How can a small protein grip a surface made mostly of loops? This site on the copper resistance protein NlpE from Sphingomonadales mixes exposed backbone, nonpolar side chains and acidic groups, and a partner must make up for the water it displaces from the polar ones.

Target: MRLPATVSLITLAALAACQQAPTEPTAPVEPAATTAATAATPAPDGAHNSRNSVDWAGRYIGTLPCASCPGIDTVLTLADNGTYTLEETYREQAEGTMAPVTGKFTWSADGSIITLDDAADGAAYKVGEGQLSRLGEGGAEVTGAMARDYVLTKQG

Starting design, an 86-residue minibinder: SFAQMFARVIEKIALRFIGVPISYLRRFMRENRERFEELFRRFMERERRRGELSEKEIERRAEELLAARFEKLFEEFLRRVLREAQ

Predicted complex (target, then binder):
Amino acid sequence: MRLPATVSLITLAALAACQQAPTEPTAPVEPAATTAATAATPAPDGAHNSRNSVDWAGRYIGTLPCASCPGIDTVLTLADNGTYTLEETYREQAEGTMAPVTGKFTWSADGSIITLDDAADGAAYKVGEGQLSRLGEGGAEVTGAMARDYVLTKQG
Amino acid sequence: SFAQMFARVIEKIALRFIGVPISYLRRFMRENRERFEELFRRFMERERRRGELSEKEIERRAEELLAARFEKLFEEFLRRVLREAQ
């Protein structure tokens, strides 16, 4: 009569049977991507500049003053990739509709002004909420009652 | 053509003097258009006679001449008009 030293047996086998895969595939549902938009700091007085805080990309329309004609119907389209399309029509002039101009624009260091490249003769605009204000040479701003005459308004 | 070139010159000057009522620039243009057209015509004739430049290059230089002369005379016009308004 012998007890097998089976020690039996396989308490080991039971342990082997307990080898479950670390099965929890990570459910990497990270709401941080979605909630980051809601938990992100609201811009706290935040619009230090228009580049960072204004929905500036889009199509802007207005009629700018014209010394040689009743007005310049202007459409300026800004793309997120830093390109523009400028369309100008000189009212009541033969051949007053100019060929569309495309090019690149740059931001001022403080993020408030865009300047079109040489294709548009370096035209500069101050960027505001839903509007662009045409600047003169050296960044000169129009003040007083005439300032509204130099504004392009964002469409839509 | 002179008309197109002159329009480009005028609008460039308008941006240089942004904030001045556009009526002053319109008045100056109206009073001086004939003078600038004659300047353009004489310059084009002279350069064509010389035969040293292409038509395109002559026109480019004419535009530069008109722009420089227009700016100078418009500054003088503004000083006079503003002095008279005092």
């Amino acid at each position: 009569m012998r007890l097998p030293a089976t020690v039996s047996l396989i308490t080991l086998a039971a342990l082997a049977a307990c080898q479950q895969a670390p099965t929890e595939p990570t459910a990497p549902v990270e709401p941080a991507a979605t909630t980051a938009a809601t938990a992100a700091t609201p811009a706290p007085d935040g619009a230090h500049n228009s580049r960072n805080s204004v929905d500036w990309a889009g199509r802007y329309i207005g009629t700018l003053p014209c010394a040689s004609c009743p007005g310049i119907d202007t459409v300026l389209t800004l793309a997120d990739n830093g390109t523009y399309t400028l369309e100008e029509t000189y009212r009541e002039q033969a051949e007053g509709t100019m060929a569309p101009v495309t090019g690149k624009f740059t931001w001022s260091a403080d993020g408030s002004i865009i300047t079109l490249d040489d294709a548009a003769d370096g035209a500069a605009y101050k960027v505001g909420e839903g509007q662009l204000s045409r600047l003169g040479e050296g960044g000169a701003e129009v003040t007083g009652a005439m300032a509204r005459d130099y504004v392009l308004t964002k469409q839509g | 053509s002179f008309a197109q070139m002159f329009a480009r010159v005028i609008e460039k000057i308008a941006l240089r003097f942004i904030g001045v009522p556009i009526s002053y620039l319109r008045r100056f243009m109206r009073e001086n258009r004939e003078r600038f057209e004659e300047l353009f015509r004489r310059f084009m004739e002279r350069e064509r006679r010389r035969g040293e430049l292409s038509e395109k290059e002559i026109e480019r230089r004419a535009e530069e001449l008109l722009a420089a002369r227009f700016e100078k005379l418009f500054e003088e016009f503004l000083r006079r008009v503003l002095r008279e308004a005092q």

Every structure and outcome here is computed, and none is measured. Each mutant is compared with the template, the best design so far, and mutations always refer to the binder.

## Mutant 1

What does I10A do in the first helix?

Prediction: binding improves greatly, and this becomes the template. The binder's Ile10 rests against target Ala67, whereas alanine only grazes it. The binder also shifts, so the gain may come from a new seating rather than any contact by alanine.

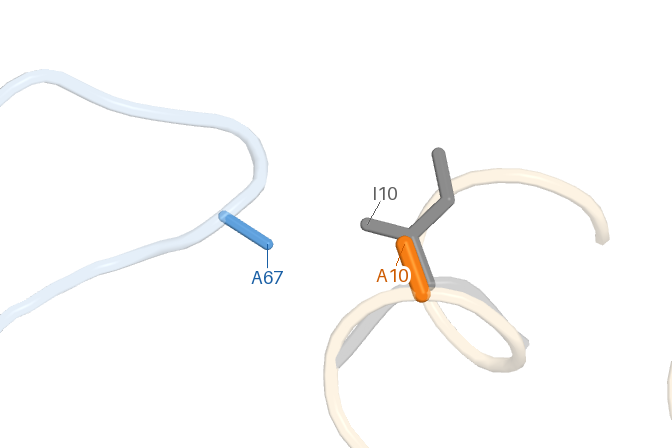
I10A beside target Ala67, with the old side chain gray, the new one orange and target residues blue. Only one of the repeated predictions is pictured each time, with dashes for its possible hydrogen bonds; a bond that most other predictions lack is treated as absent in the text.

## Mutant 2

Does K12R, one positive residue for another in the same helix, matter?

Prediction: the mutant ranks lower and is dropped. Neither side chain holds a target contact, but the binder moves, and its Glu11 loses hydrogen bonds to target Ser68 and packing against Ala67 while gaining Ile72. The cost appears indirect.

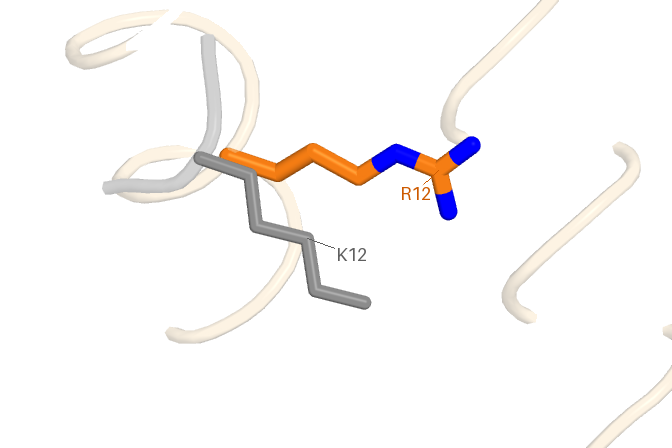
K12R, with no target residue near enough to draw.

## Mutant 3

What about A7L in the first helix with R79E in the third?

Prediction: the pair impairs binding, so the template stays. The binder's Leu7 reaches target Tyr90, Gln93 and Met98, where alanine only brushes Ser68. Position 79 makes no steady contact either way. The binder's Ser1 and Gln4 gain hydrogen bonds to target Glu95, but its Glu11 loses those to Ser68. Neither mutation can be blamed individually.

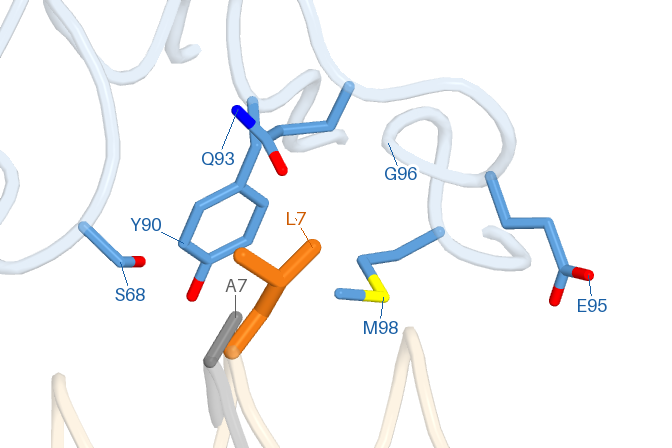
A7L among target Ser68, Tyr90, Gln93 and Met98.

## Mutant 4

How does P21V affect the loop after the first helix?

Prediction: it ranks far lower and is discarded. The binder's Pro21 lies against target Met146, a contact valine loses. The binder shifts, and its Ile22 leaves target Cys66 and Ala67. Proline's ring restricts the backbone and may hold this loop in shape.

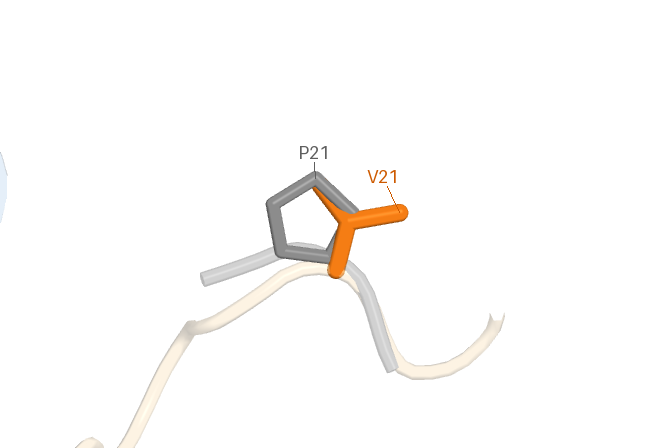
P21V, with no target residue within drawing range.

## Mutant 5

What follows from L25H in the second helix?

Prediction: binding improves, giving a new template. Leucine and the more polar histidine both lean on target Ala67. Elsewhere, the binder's Ser1 and Gln4 gain hydrogen bonds to target Glu95, while its Glu11 loses some contact with the Cys66–Ser68 stretch. The local contact does not explain the gain.

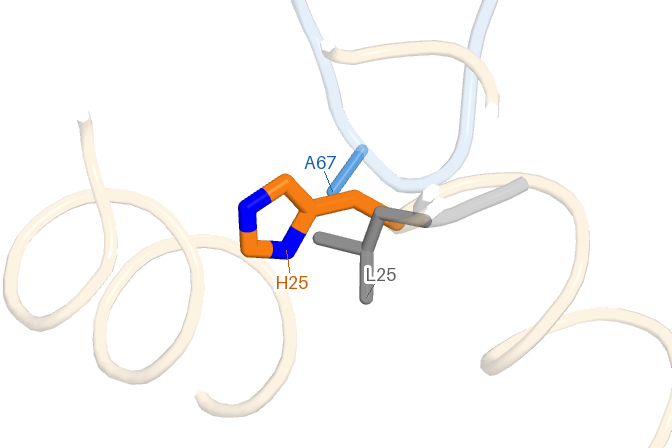
L25H next to target Ala67.

## Mutant 6

How do E11V and M29W fare together?

Prediction: they impair binding severely and are not kept. The binder's Glu11 hydrogen-bonds to the backbone of target Ala67 and touches Ile72 and Tyr90; valine retains only Tyr90. At position 29, methionine and tryptophan alike merely skim target Ala67. Losing glutamate's reach and polar tip is the likelier cause, though neither mutation is tested alone.

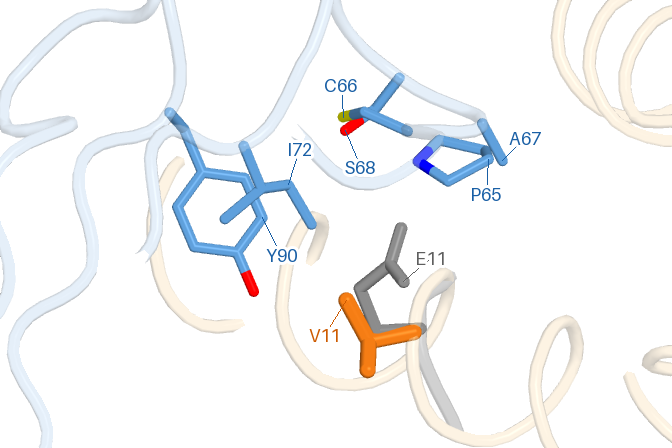
E11V facing target Cys66, Ala67, Ser68, Ile72 and Tyr90.

## Mutant 7

And A7L paired with R26Q in the second helix?

Prediction: this mutant ranks higher and becomes the template. The binder's Leu7 extends alanine's contact with target Tyr90 to Gln93 and Met98. Its Gln26 keeps arginine's hydrogen bonds to the backbone of target Cys66 and Cys69, loses the one to Pro70, and adds a backbone-to-backbone bond with Ala67. Either mutation could contribute; A7L also appears in the lower-ranked third mutant, so context may matter.

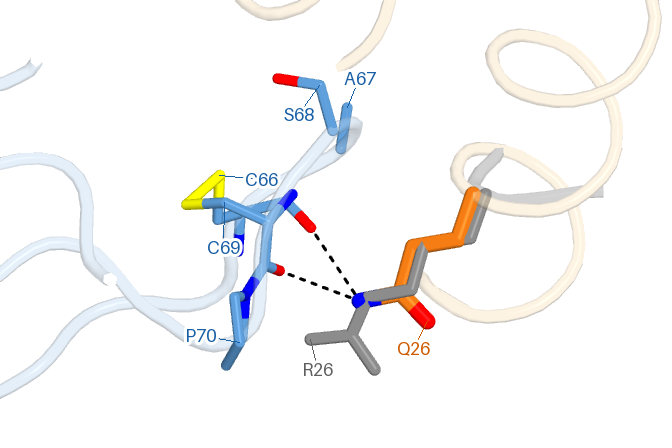
R26Q against the target loop from Cys66 to Pro70.

## Mutant 8

What happens when K12R joins L39E in the second helix?

Prediction: the ranking is about the same, and the template stands. Neither position engages the target before or after. The binder's Phe6 slips off target Ser68 at no evident cost.

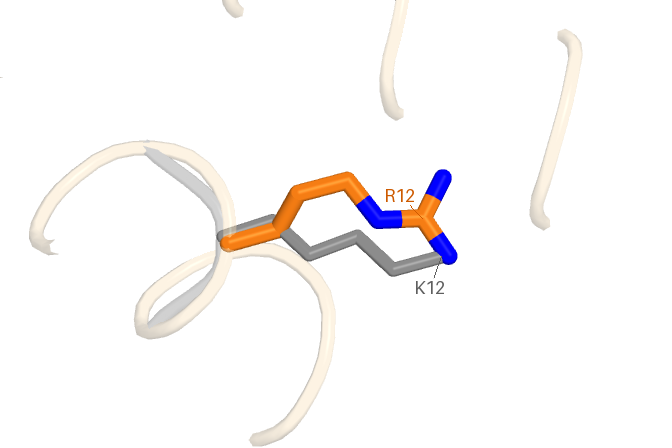
K12R, with no target residue close enough to show.

## Mutant 9

What does L39E do alone?

Prediction: binding is essentially unchanged, and the mutation is left out. The binder's Phe6 again leaves target Ser68. Position 39 has no steady target contact, which may be why it tolerates a charge.

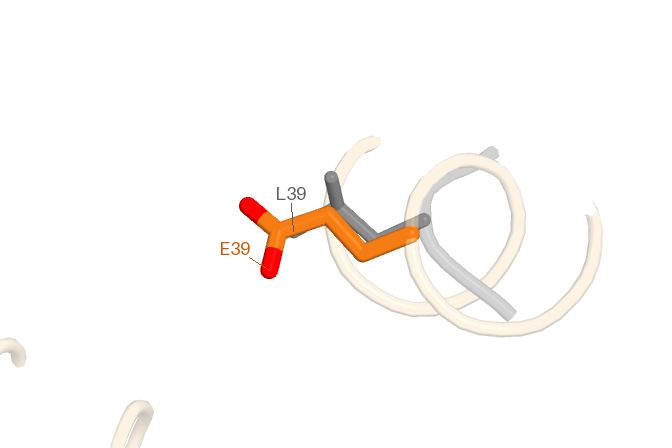
L39E, with no target residue in drawing distance.

## Mutant 10

What if A10I is combined with A67G in the binder's third helix?

Prediction: binding improves, and both enter the template. The binder's Ala10 grazes target Ala67 and Ser68, its Ile10 only Ser68, and its own position 67 makes no steady contact. The binder's Gln4 gains a hydrogen bond to the backbone of target Thr97, and its Glu11 regains Cys66 and Ala67, although contacts with target Ser68, Ile72 and Arg134 are lost. Credit cannot be divided, but this reversal of the first mutation suggests that position 10 has no fixed size preference.

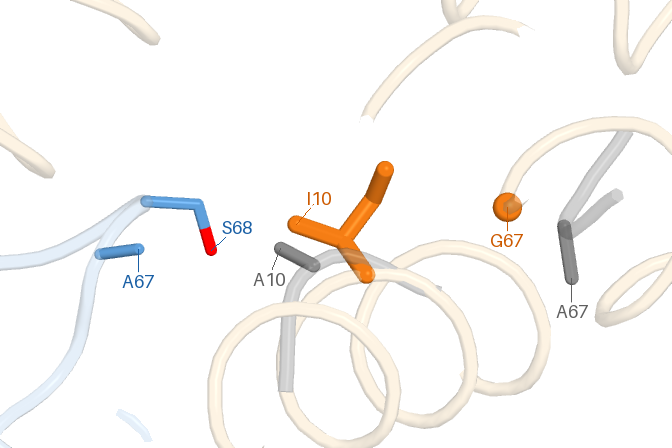
A10I and A67G, with target Ala67 and Ser68.

## Mutant 11

How does K12R behave on this template?

Prediction: it ranks about level and is not adopted. The binder's Lys12 now touches target Asp121, and arginine adds a salt bridge there. An exposed ion pair may barely repay the cost of shedding water.

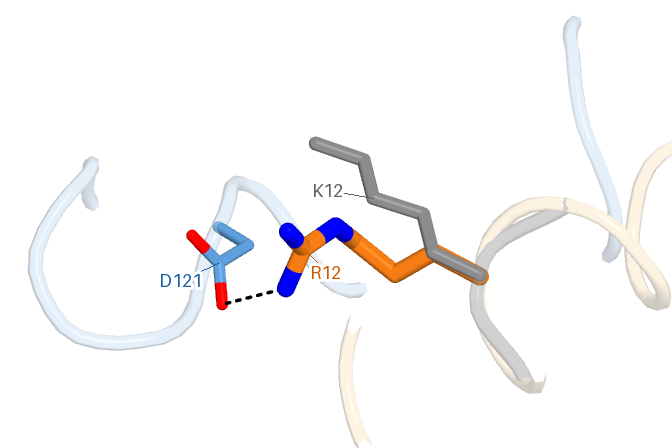
K12R beside target Asp121.

## Mutant 12

What comes of R16F in the first helix with M29Q in the second?

Prediction: binding is impaired, and the template holds. The binder's Phe16 still touches target Glu137 but cannot form arginine's salt bridge. Its Gln29 keeps methionine's contact with target Ala67 but loses Ser68, and its Lys56 loses packing against target Asp118. Any of these losses could matter.

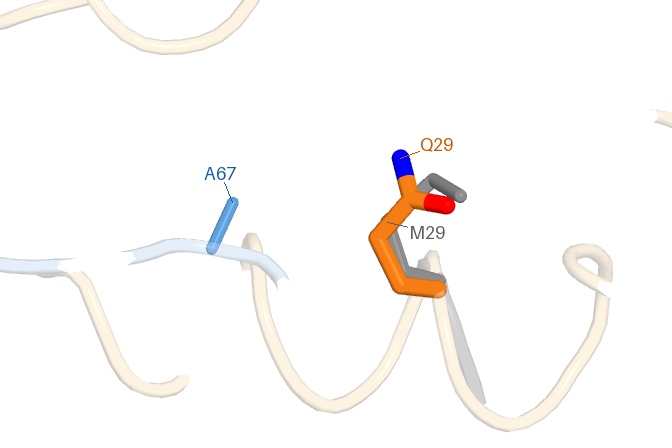
M29Q near target Ala67.

## Mutant 13

What is the effect of Q26D?

Prediction: the mutant ranks lower and is set aside. The binder's Gln26 hydrogen-bonds to the backbone of target Cys66 and Cys69 and presses on Ala67; aspartate scarcely reaches them. Arginine and glutamine can both donate hydrogen bonds to backbone carbonyls, which the shorter, negative aspartate cannot, a plausible reason for the drop.

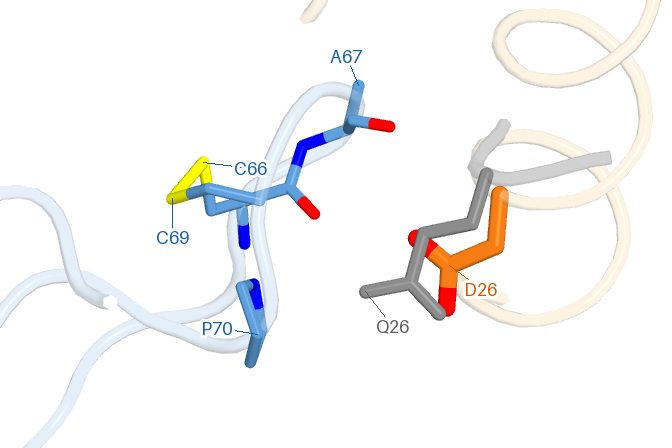
Q26D opposite target Cys66, Ala67, Cys69 and Pro70.

## Mutant 14

Does V20E in the binder's loop make a difference?

Prediction: binding stays much the same, as does the template. Valine and glutamate both only brush target Met146, so the new charge probably remains in water.

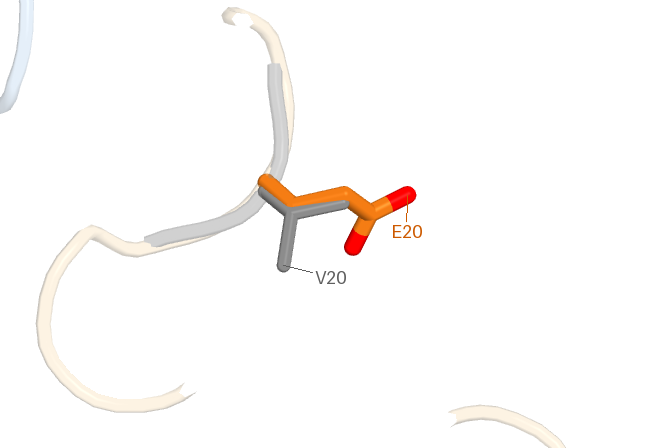
V20E, with no target residue near enough to appear.

## Mutant 15

What do A3M and L7M do in the first helix?

Prediction: the ranking hardly moves, and neither is kept. The binder's Met3 loses alanine's faint touch on target Glu95. Its Met7 retains leucine's contacts with target Tyr90 and Gln93 but not Met98, suggesting that a similar nonpolar side chain can serve here.

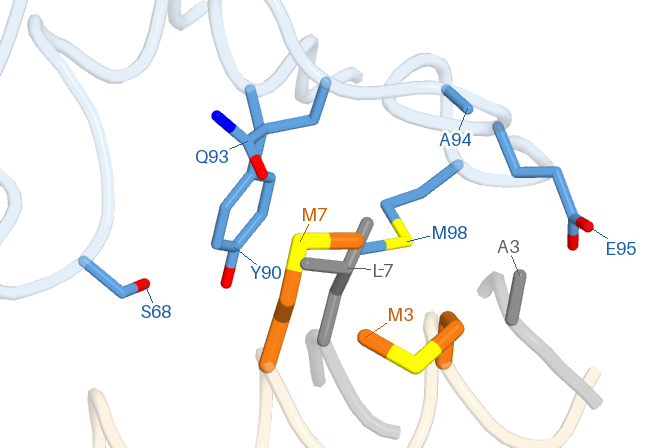
L7M and A3M, with target Tyr90, Gln93, Glu95 and Met98.

## Mutant 16

What about R8W in the first helix with I18L in the loop?

Prediction: the pair impairs binding and is rejected. The binder's Arg8 skims target Tyr90 and Met98, whereas tryptophan meets Ala120 and hydrogen-bonds to Asp121. Its Leu18 keeps isoleucine's contacts with target Gly136, Val142 and Tyr150. These contacts do not explain the decline.

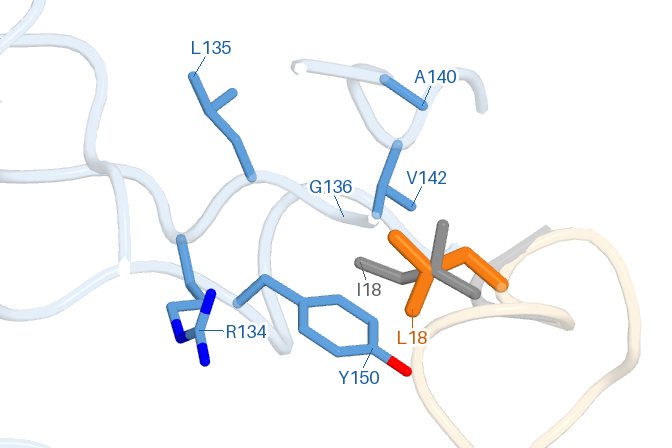
I18L among target Gly136, Val142 and Tyr150.

## What the target asks for

The best design is the tenth mutant, which differs from the start by A7L, L25H, R26Q and A67G. It ranks far higher than the start, with a confidently predicted interface.

Final design: SFAQMFLRVIEKIALRFIGVPISYHQRFMRENRERFEELFRRFMERERRRGELSEKEIERRAEELLGARFEKLFEEFLRRVLREAQ

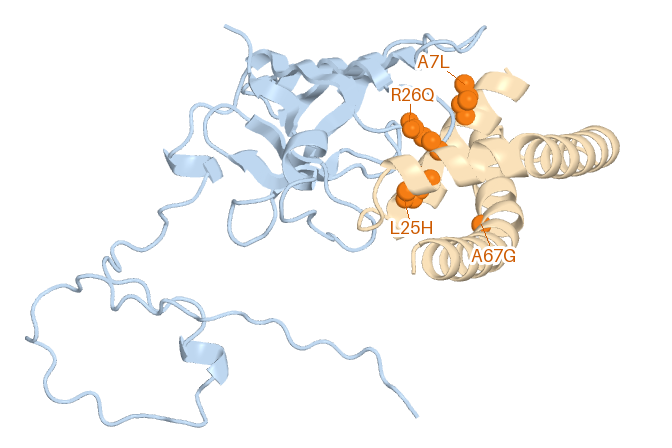
The final complex, with the target pale blue, the binder pale orange and side chains that differ from the start as orange spheres.

The predictions favor a binder that meets the target's Cys66–Cys69 loop with hydrogen bonds, from Glu11 and from a donor with enough reach at position 26, such as glutamine. The binder's Ile22, His25 and Met29 pack around that loop. Nonpolar contacts flank it: leucine or perhaps methionine at binder position 7 against target Tyr90, Ile18 against Val142 and Tyr150, and Pro21 against Met146. Among the target's acidic residues, Glu95 takes hydrogen bonds from the binder's Ser1 and Gln4, Glu137 pairs with its Arg16, and Asp121 with its Lys56.

The predictions argue against replacing the binder's Pro21 with valine or placing aspartate at position 26. Less certainly, since the evidence comes from paired mutations, they disfavor removing its Glu11 or Arg16. Binder positions 20 and 39 tolerate a charge, and an added contact is not by itself a reason to expect tighter binding.